The target is an alkyl hydroperoxide reductase subunit C/thiol specific antioxidant domain-containing protein from Paenibacillus.

Target sequence: MYEHRKFLKKSKGFSYELGKFFPSTIKRNQLDEQLNFEWIHKTINGTVIYIMSDSCTACNFEIVQEFSHNYKEFNHYMLLQSNEEGLKKIVEKYKLHFPIELCEIGAVDESLNYGALAPWVFMVDKFGGIVSAGVYPNYDGLEIQIKPLVSNRIDREN

Starting binder sequence: GLELDSSDPLALWQALLNFVRGKVENSKLPFEKQMEIMKFASNTVRSFVKILEEEGLDREADFKFLFDLIDKLEEKYGVDLSEFREALKKAEQ

The predicted pose of the binder on its target:
């Protein structure tokens, strides 16, 4: 039974607002640099966007590699709080083969207002619609988050 | 079949958007038309949910607004939402 809806708490950055679209540009850092995401509309099945940090103890790059391998039909993209040396080490160690851009998570959060959490994921359809978002504590967390995209995917080999 | 969680109003709205996305993505409509439909659905959901929240309206209002959006999508864009409408009627009971 529904409770009468007198007012609802809006949780800043904890759960993403229903019906939102991923922005075409995102603030990368506090130096007025921006990242462009207009390419999302050119994807066939949508995009998995990871937000991670090299100082995040819960961030497991091995499960991200495994997940990206299991879902090659989707585009994968990572916003990584690190530096050039750290990025190089992470890519080499975990054999990551999708685009990764350095960022300041605080600056990214100014564009996305999701709570500046890591590890975080956005599941974005080809229209730019955010169909799922949240923290993912393990591999199964990513499987739960991607379900809305998988149910509507188009077979690439046909 | 399609099973809806009527105990959480946001879950009903999310389910409707996901269902519409599936129908639109599997259509033969041009991409620009698909985008137009999804923008309309998403913006209407955001508008209706905001009204429901700000006015503190009850469960009856959620269902009324859900059926109204279904009607608008069918009327304006010809999206076949009959399966979702049937599931929603069952969940309303």
């Amino acid at each position: 039974m529904y409770e009468h809806r007198k007012f609802l708490k809006k949780s800043k950055g904890f759960s993403y607002e229903l019906g939102k679209f991923f922005p075409s540009t995102i603030k990368r850092n506090q130096l007025d640099e921006q990242l462009n995401f207009e390419w999302i509309h050119k994807t066939i099945n949508g995009t998995v966007i990871y937000i991670m940090s090299d100082s995040c103890t819960a961030c497991n790059f091995e499960i991200v590699q495994e997940f990206s391998h299991n879902y090659k039909e989707f585009n994968h993209y990572m916003l990584l709080q690190s530096n050039e040396e750290g990025l190089k080490k992470i890519v080499e160690k975990y054999k990551l083969h999708f685009p990764i851009e350095l960022c300041e998570i605080g600056a990214v959060d100014e564009s996305l207002n999701y709570g500046a959490l890591a590890p975080w994921v956005f599941m974005v359809d080809k229209f730019g619609g955010i169909v799922s978002a949240g923290v993912y504590p393990n591999y199964d967390g990513l499987e739960i988050q991607i379900k809305p995209l998988v149910s509507n995917r188009i077979d690439r080999e046909n | 079949g399609l099973e809806l969680d009527s105990s959480d109003p946001l879950a009903l709205w999310q389910a409707l958007l996901n269902f519409v996305r599936g129908k639109v993505e599997n259509s033969k409509l041009p991409f620009e038309k698909q985008m137009e439909i999804m923008k309309f659905a998403s913006n209407t959901v955001r508008s209706f949910v905001k009204i429901l929240e700000e006015e503190g309206l009850d469960r009856e209002a959620d269902f009324k607004f859900l059926f109204d959006l279904i009607d608008k999508l069918e009327e304006k864009y010809g999206v076949d939402l009959s399966e979702f409408r049937e599931a929603l009627k069952k969940a309303e009971q």

Every structure described here is a computed model, and every binding outcome is a prediction drawn from those models rather than a measurement.

What happens with asparagine in place of Ser42, in the binder's second helix? The variant is predicted to bind more tightly. Serine lies against Gly19 and Phe21 in a target loop, and asparagine keeps the same neighbors. Glycine has no side chain, so the larger amide may fill the space beside it better, though the contacts alone do not explain the gain. Asn42 becomes part of the parent sequence, the design on which subsequent steps build.

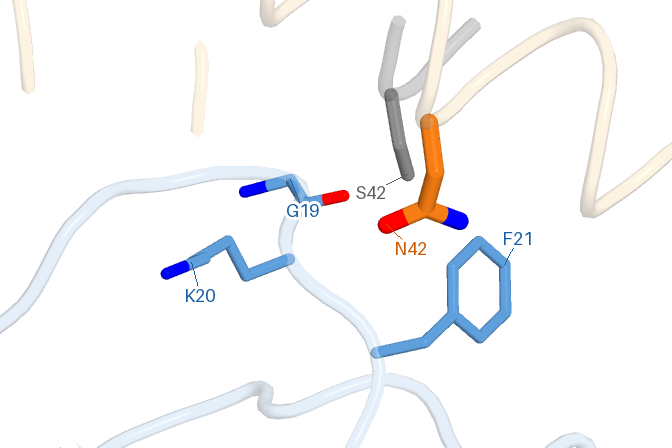
Asparagine (orange) in place of the binder's Ser42 (gray), with target residues Gly19, Lys20 and Phe21 in blue. Each close-up shows one of several predicted models, with close polar atoms joined by dashes; some don't hold up in repeat predictions, and the text doesn't count them.

How does arginine in place of Asn26, in the binder's first helix, affect things? Predicted binding stays about the same. Asparagine only grazes the target's Asp155 and Arg156, and arginine grazes Asn152 instead. No salt bridge to Asp155 forms, so the new charge seems to go unused. The parent keeps Asn26.

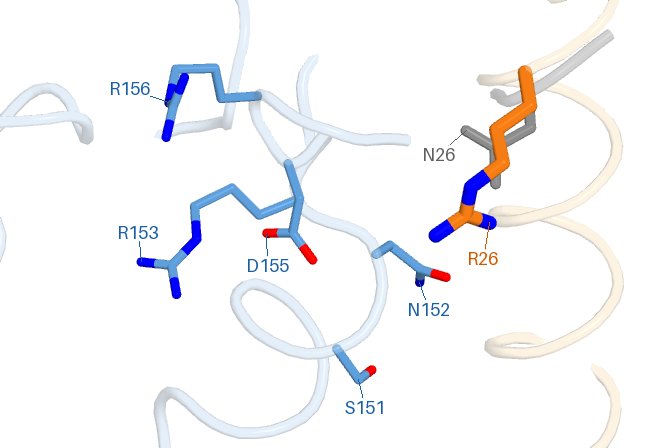
Arginine in place of the binder's Asn26, near target residues Asn152, Asp155 and Arg156.

What about tyrosine in place of Leu52, in the binder's second helix? This substitution is predicted to impair binding. Leucine rests against the target's Arg5, and tyrosine keeps that contact while adding a hydrogen bond to it. Other contacts appear too, but the binder's Arg46 loses its salt bridge to the target's Glu17, and the binder's Phe31 parts from the target's Lys126. Accommodating the ring may cost more across the interface than the hydrogen bond repays. Leu52 stays.

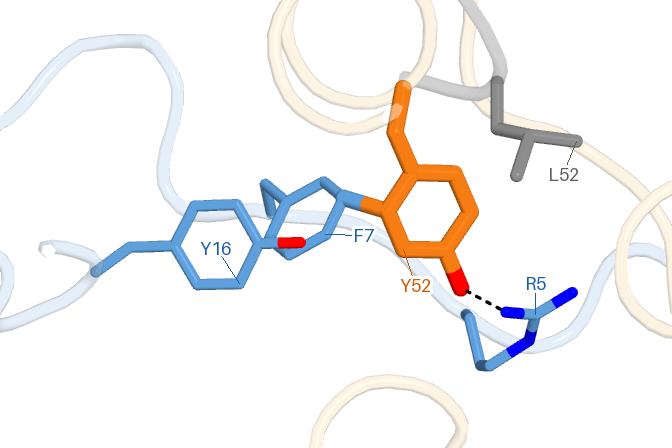
Tyrosine in place of the binder's Leu52, with the old binder laid onto the new pose, beside target residues Arg5, Phe7 and Tyr16.

What does glutamate do in place of Leu17, in the binder's first helix? The variant is predicted to bind far more weakly. The binder's Leu17 normally meets the target's Leu18, a pairing of two nonpolar side chains. With glutamate, no reliable bound arrangement emerges, so its contacts cannot be described. A plausible reason is that a carboxylate gives up favorable interactions with water and gets little back from a leucine. The parent retains Leu17.

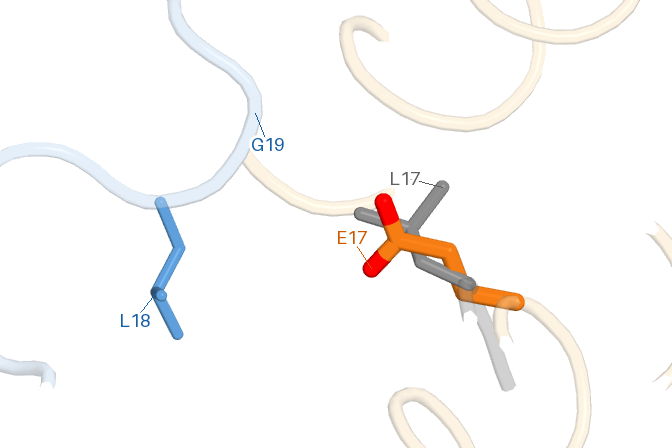
Glutamate in place of the binder's Leu17, with target residues Leu18 and Gly19.

And threonine in place of Ala11, early in the same helix? No real change in binding is predicted. Neither residue makes a lasting contact with the target, so the added hydroxyl and methyl groups have no partner there. Ala11 remains.

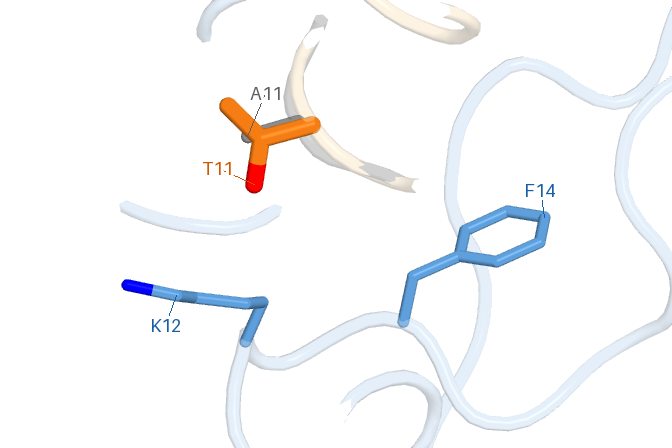
Threonine in place of the binder's Ala11, with target residues Lys12 and Phe14.

How does the binder fare with alanine in place of Arg21, also in its first helix? The substitution is predicted to impair binding severely. Arginine forms a salt bridge with the target's Asp125, lies against Val131 and donates a hydrogen bond to the backbone of Pro148. Alanine loses all of these and touches the target's Phe127 instead, as the binder's Val24 now does too. Those small nonpolar contacts apparently cannot replace a side chain that supplies reach, charge and hydrogen bonding together. Arg21 is kept.

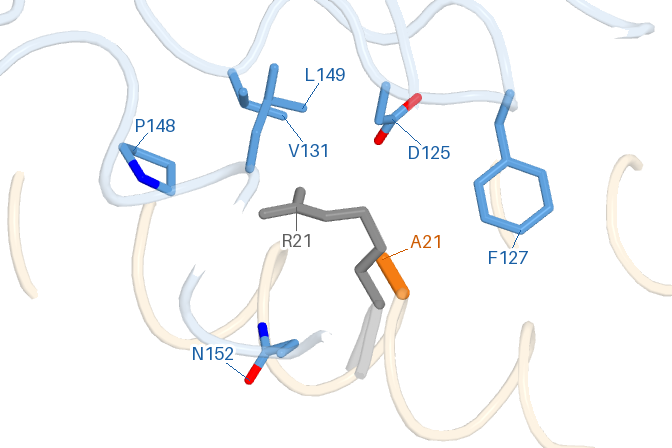
Alanine in place of the binder's Arg21, with target residues including Asp125, Phe127, Val131 and Pro148.

What follows from phenylalanine in place of the binder's Leu17? Much weaker binding is predicted. The ring still touches the target's Leu18, but the binder shifts position: its Gln14 loses Leu18 and its Leu52 loses the target's Arg5, while its Asp58 reaches the target's Tyr2. Taken with the glutamate result, this suggests that the site needs a side chain that is both nonpolar and close to leucine in size and shape. Leucine stays in the parent.

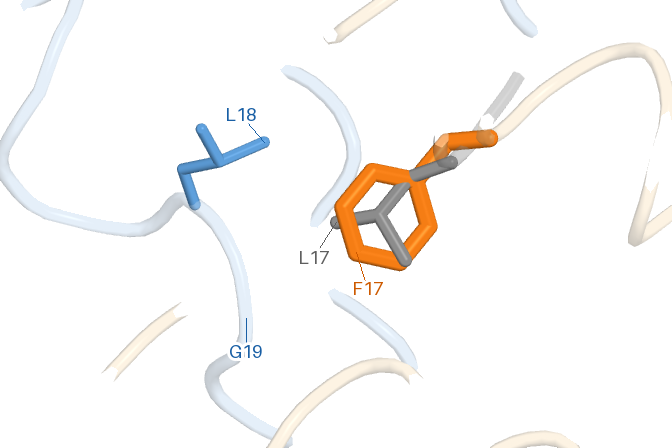
Phenylalanine in place of the binder's Leu17, next to target residues Leu18 and Gly19.

What is the effect of glutamate in place of Asp62, in the binder's third helix? This variant is predicted to bind more weakly. Aspartate makes a hydrogen bond to the target's Tyr2 and a salt bridge to its Arg5. Glutamate holds neither, and the binder settles differently on the target. The charge is unchanged, so the extra methylene group probably carries the carboxylate out of position. The parent keeps Asp62.

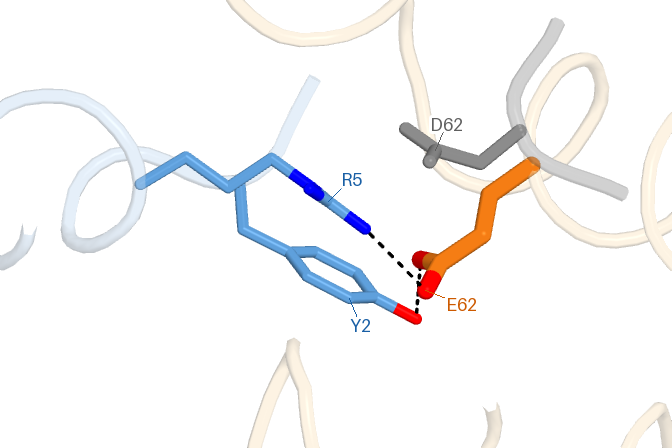
Glutamate in place of the binder's Asp62, with target residues Tyr2 and Arg5.

Where does asparagine in place of Glu53, in the binder's second helix, lead? It is predicted to leave binding roughly unchanged. Glutamate lies against the target's Arg5 without a salt bridge, and asparagine forms a hydrogen bond to it instead. Farther off, the binder's Glu25 gains a salt bridge to the target's Arg156. These polar gains bring no clear benefit, and the negative charge at position 53 appears dispensable. The substitution is not carried forward.

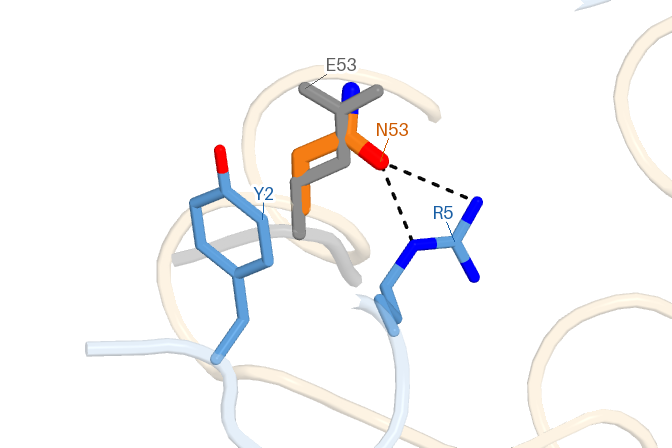
Asparagine in place of the binder's Glu53, with target residues Tyr2 and Arg5.

What of glycine in place of Ser7, in the loop before the binder's first helix? Binding is expected to be much as before. Serine just brushes the target's Tyr2, and glycine has no persistent contact, so there seems little to lose. Elsewhere, the binder's Asn18 picks up the target's Pro148 while its Leu52 lets go of the target's Arg5. Ser7 remains.

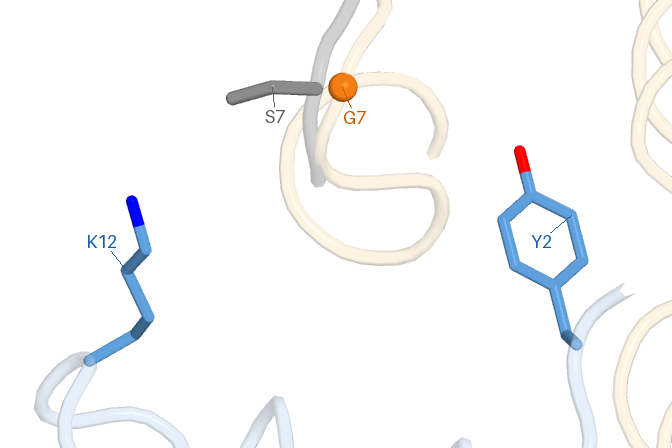
Glycine in place of the binder's Ser7, with target residues Tyr2 and Lys12.

How about glycine in place of Asp8, next along that binder loop? Here the substitution is predicted to impair binding. Aspartate has no stable target contact, and glycine only skims the target's Tyr2 and Glu3. The binder's Leu10 and Leu57 gain contacts, but its Gln14 loses the target's Leu18. These changes do not clearly explain the result. Aspartate often caps the start of a helix, so glycine may loosen the binder's own structure. Asp8 is retained.

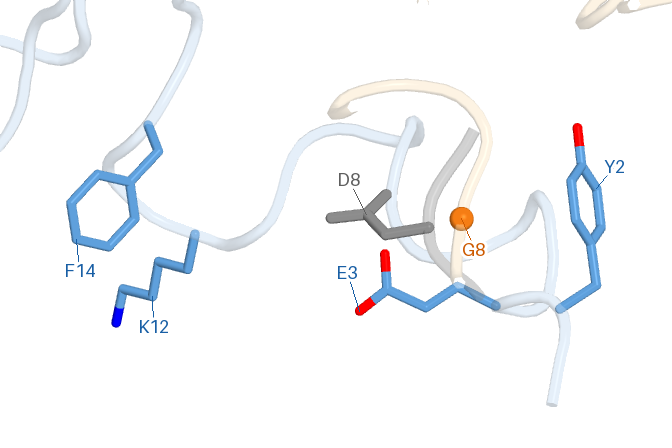
Glycine in place of the binder's Asp8, with target residues Tyr2, Glu3, Lys12 and Phe14.

What happens with methionine in place of Glu25, in the binder's first helix? It is predicted to improve binding. Glutamate lies against the target's Lys126 and Phe127, with no salt bridge to the lysine. Methionine keeps both neighbors and also reaches the target's Asn152 and Ile154. A flexible, nonpolar side chain probably suits the phenylalanine ring and the isoleucine better than a carboxylate does. At a distance, the binder's Leu10 also meets the target's Leu8. Met25 joins Asn42 in the parent sequence.

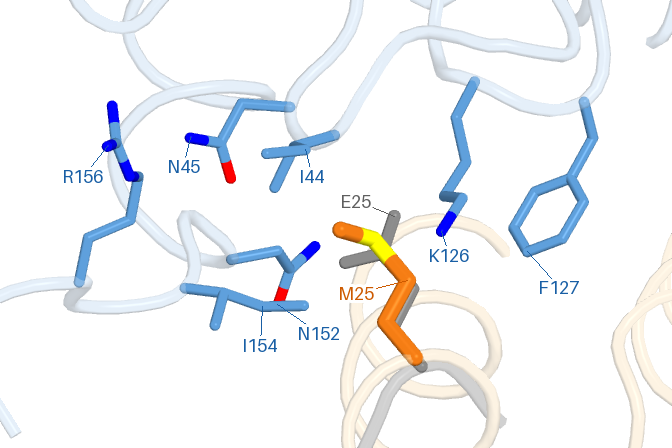
Methionine in place of the binder's Glu25, among target residues including Lys126, Phe127, Asn152 and Ile154.

What does valine in place of the binder's Leu52 bring? The variant is predicted to bind more weakly. In the current parent, leucine makes only glancing contact with the target's Arg5, and the shorter valine loses even that. As with tyrosine, the salt bridge between the binder's Arg46 and the target's Glu17 disappears. Since a larger and a smaller residue both fare worse, leucine may matter mostly for how it seats the second helix. Leu52 stays.

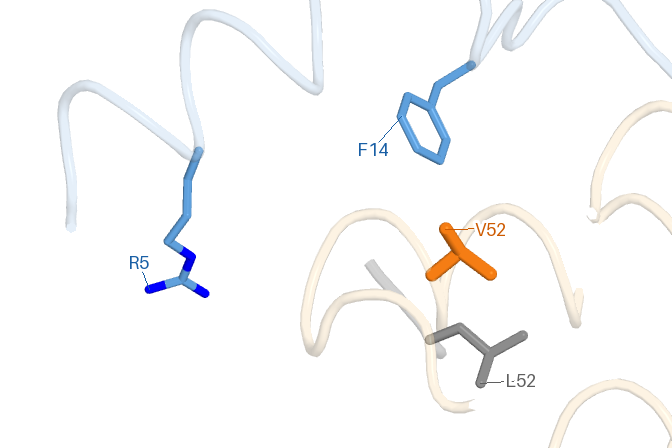
Valine in place of the binder's Leu52, with target residues Arg5 and Phe14.

And isoleucine in place of Leu12, in the binder's first helix? Predicted binding is essentially unaltered. Neither side chain engages the target, and the two share the same size and nonpolar character, which probably explains the tolerance. The parent keeps Leu12.

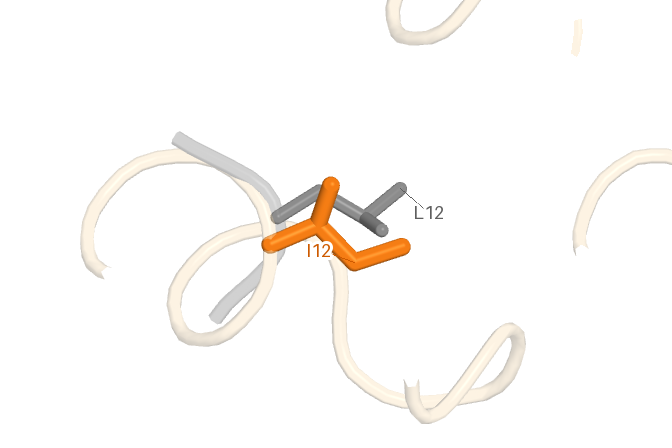
Isoleucine in place of the binder's Leu12, with no target residue close enough to be drawn.

What results from tyrosine in place of the binder's Glu53? The variant is predicted to bind about as tightly as the parent. Tyrosine lies against the target's Arg5 just as glutamate does, while the binder's Leu10 slips away from the target's Leu8. With acidic, amide and aromatic side chains faring alike, this position appears permissive. Glu53 is kept.

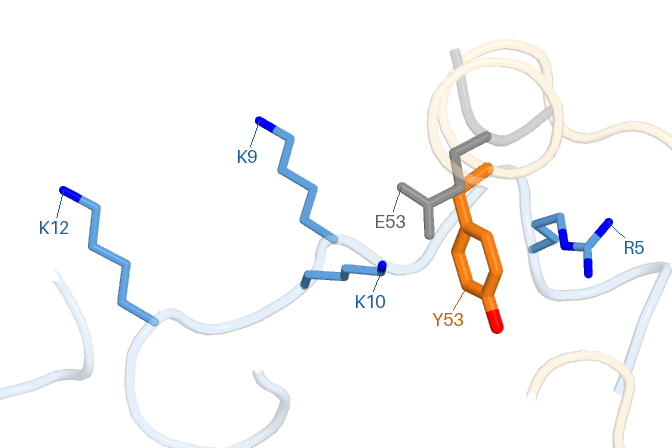
Tyrosine in place of the binder's Glu53, with target residues Arg5, Lys9, Lys10 and Lys12.

The best design carries asparagine in place of Ser42 and methionine in place of Glu25. It is predicted to bind far more tightly than the starting binder, and its interface is modeled with confidence.

Final binder sequence: GLELDSSDPLALWQALLNFVRGKVMNSKLPFEKQMEIMKFANNTVRSFVKILEEEGLDREADFKFLFDLIDKLEEKYGVDLSEFREALKKAEQ

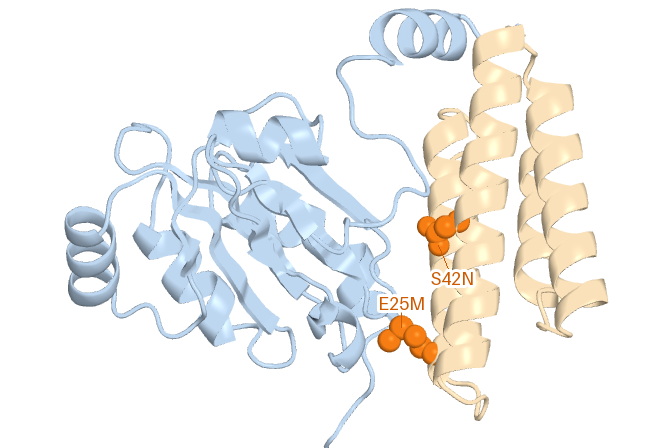
The whole final complex, with the target pale blue, the binder pale orange and the side chains that differ from the start as orange spheres.

For this target, the predictions favor a binder that covers Leu18 and Phe127 with well-fitted, mostly nonpolar side chains. Against the target's Leu18, they favor leucine at binder position 17, supported by Gln14 and Val45. Around the target's Phe127, they favor methionine at binder position 25, alongside Phe31, Gln34, Met35 and Met38, whose identities are untested. Beside the target's Gly19 and Phe21, asparagine is preferred to serine at binder position 42.

The predictions also favor accurately placed charges: the binder's Arg21 against the target's Asp125, and the binder's Asp62 against the target's Arg5. The salt bridge from the binder's Arg46 to the target's Glu17 may help too, though that is only inferred from substitutions elsewhere. Binder positions 7, 11, 12, 26 and 53 tolerate the substitutions tried but gain nothing clear from them. The changes to avoid in the binder are glutamate or phenylalanine at 17 and alanine at 21 above all, followed by glutamate at 62, tyrosine or valine at 52, and glycine at 8.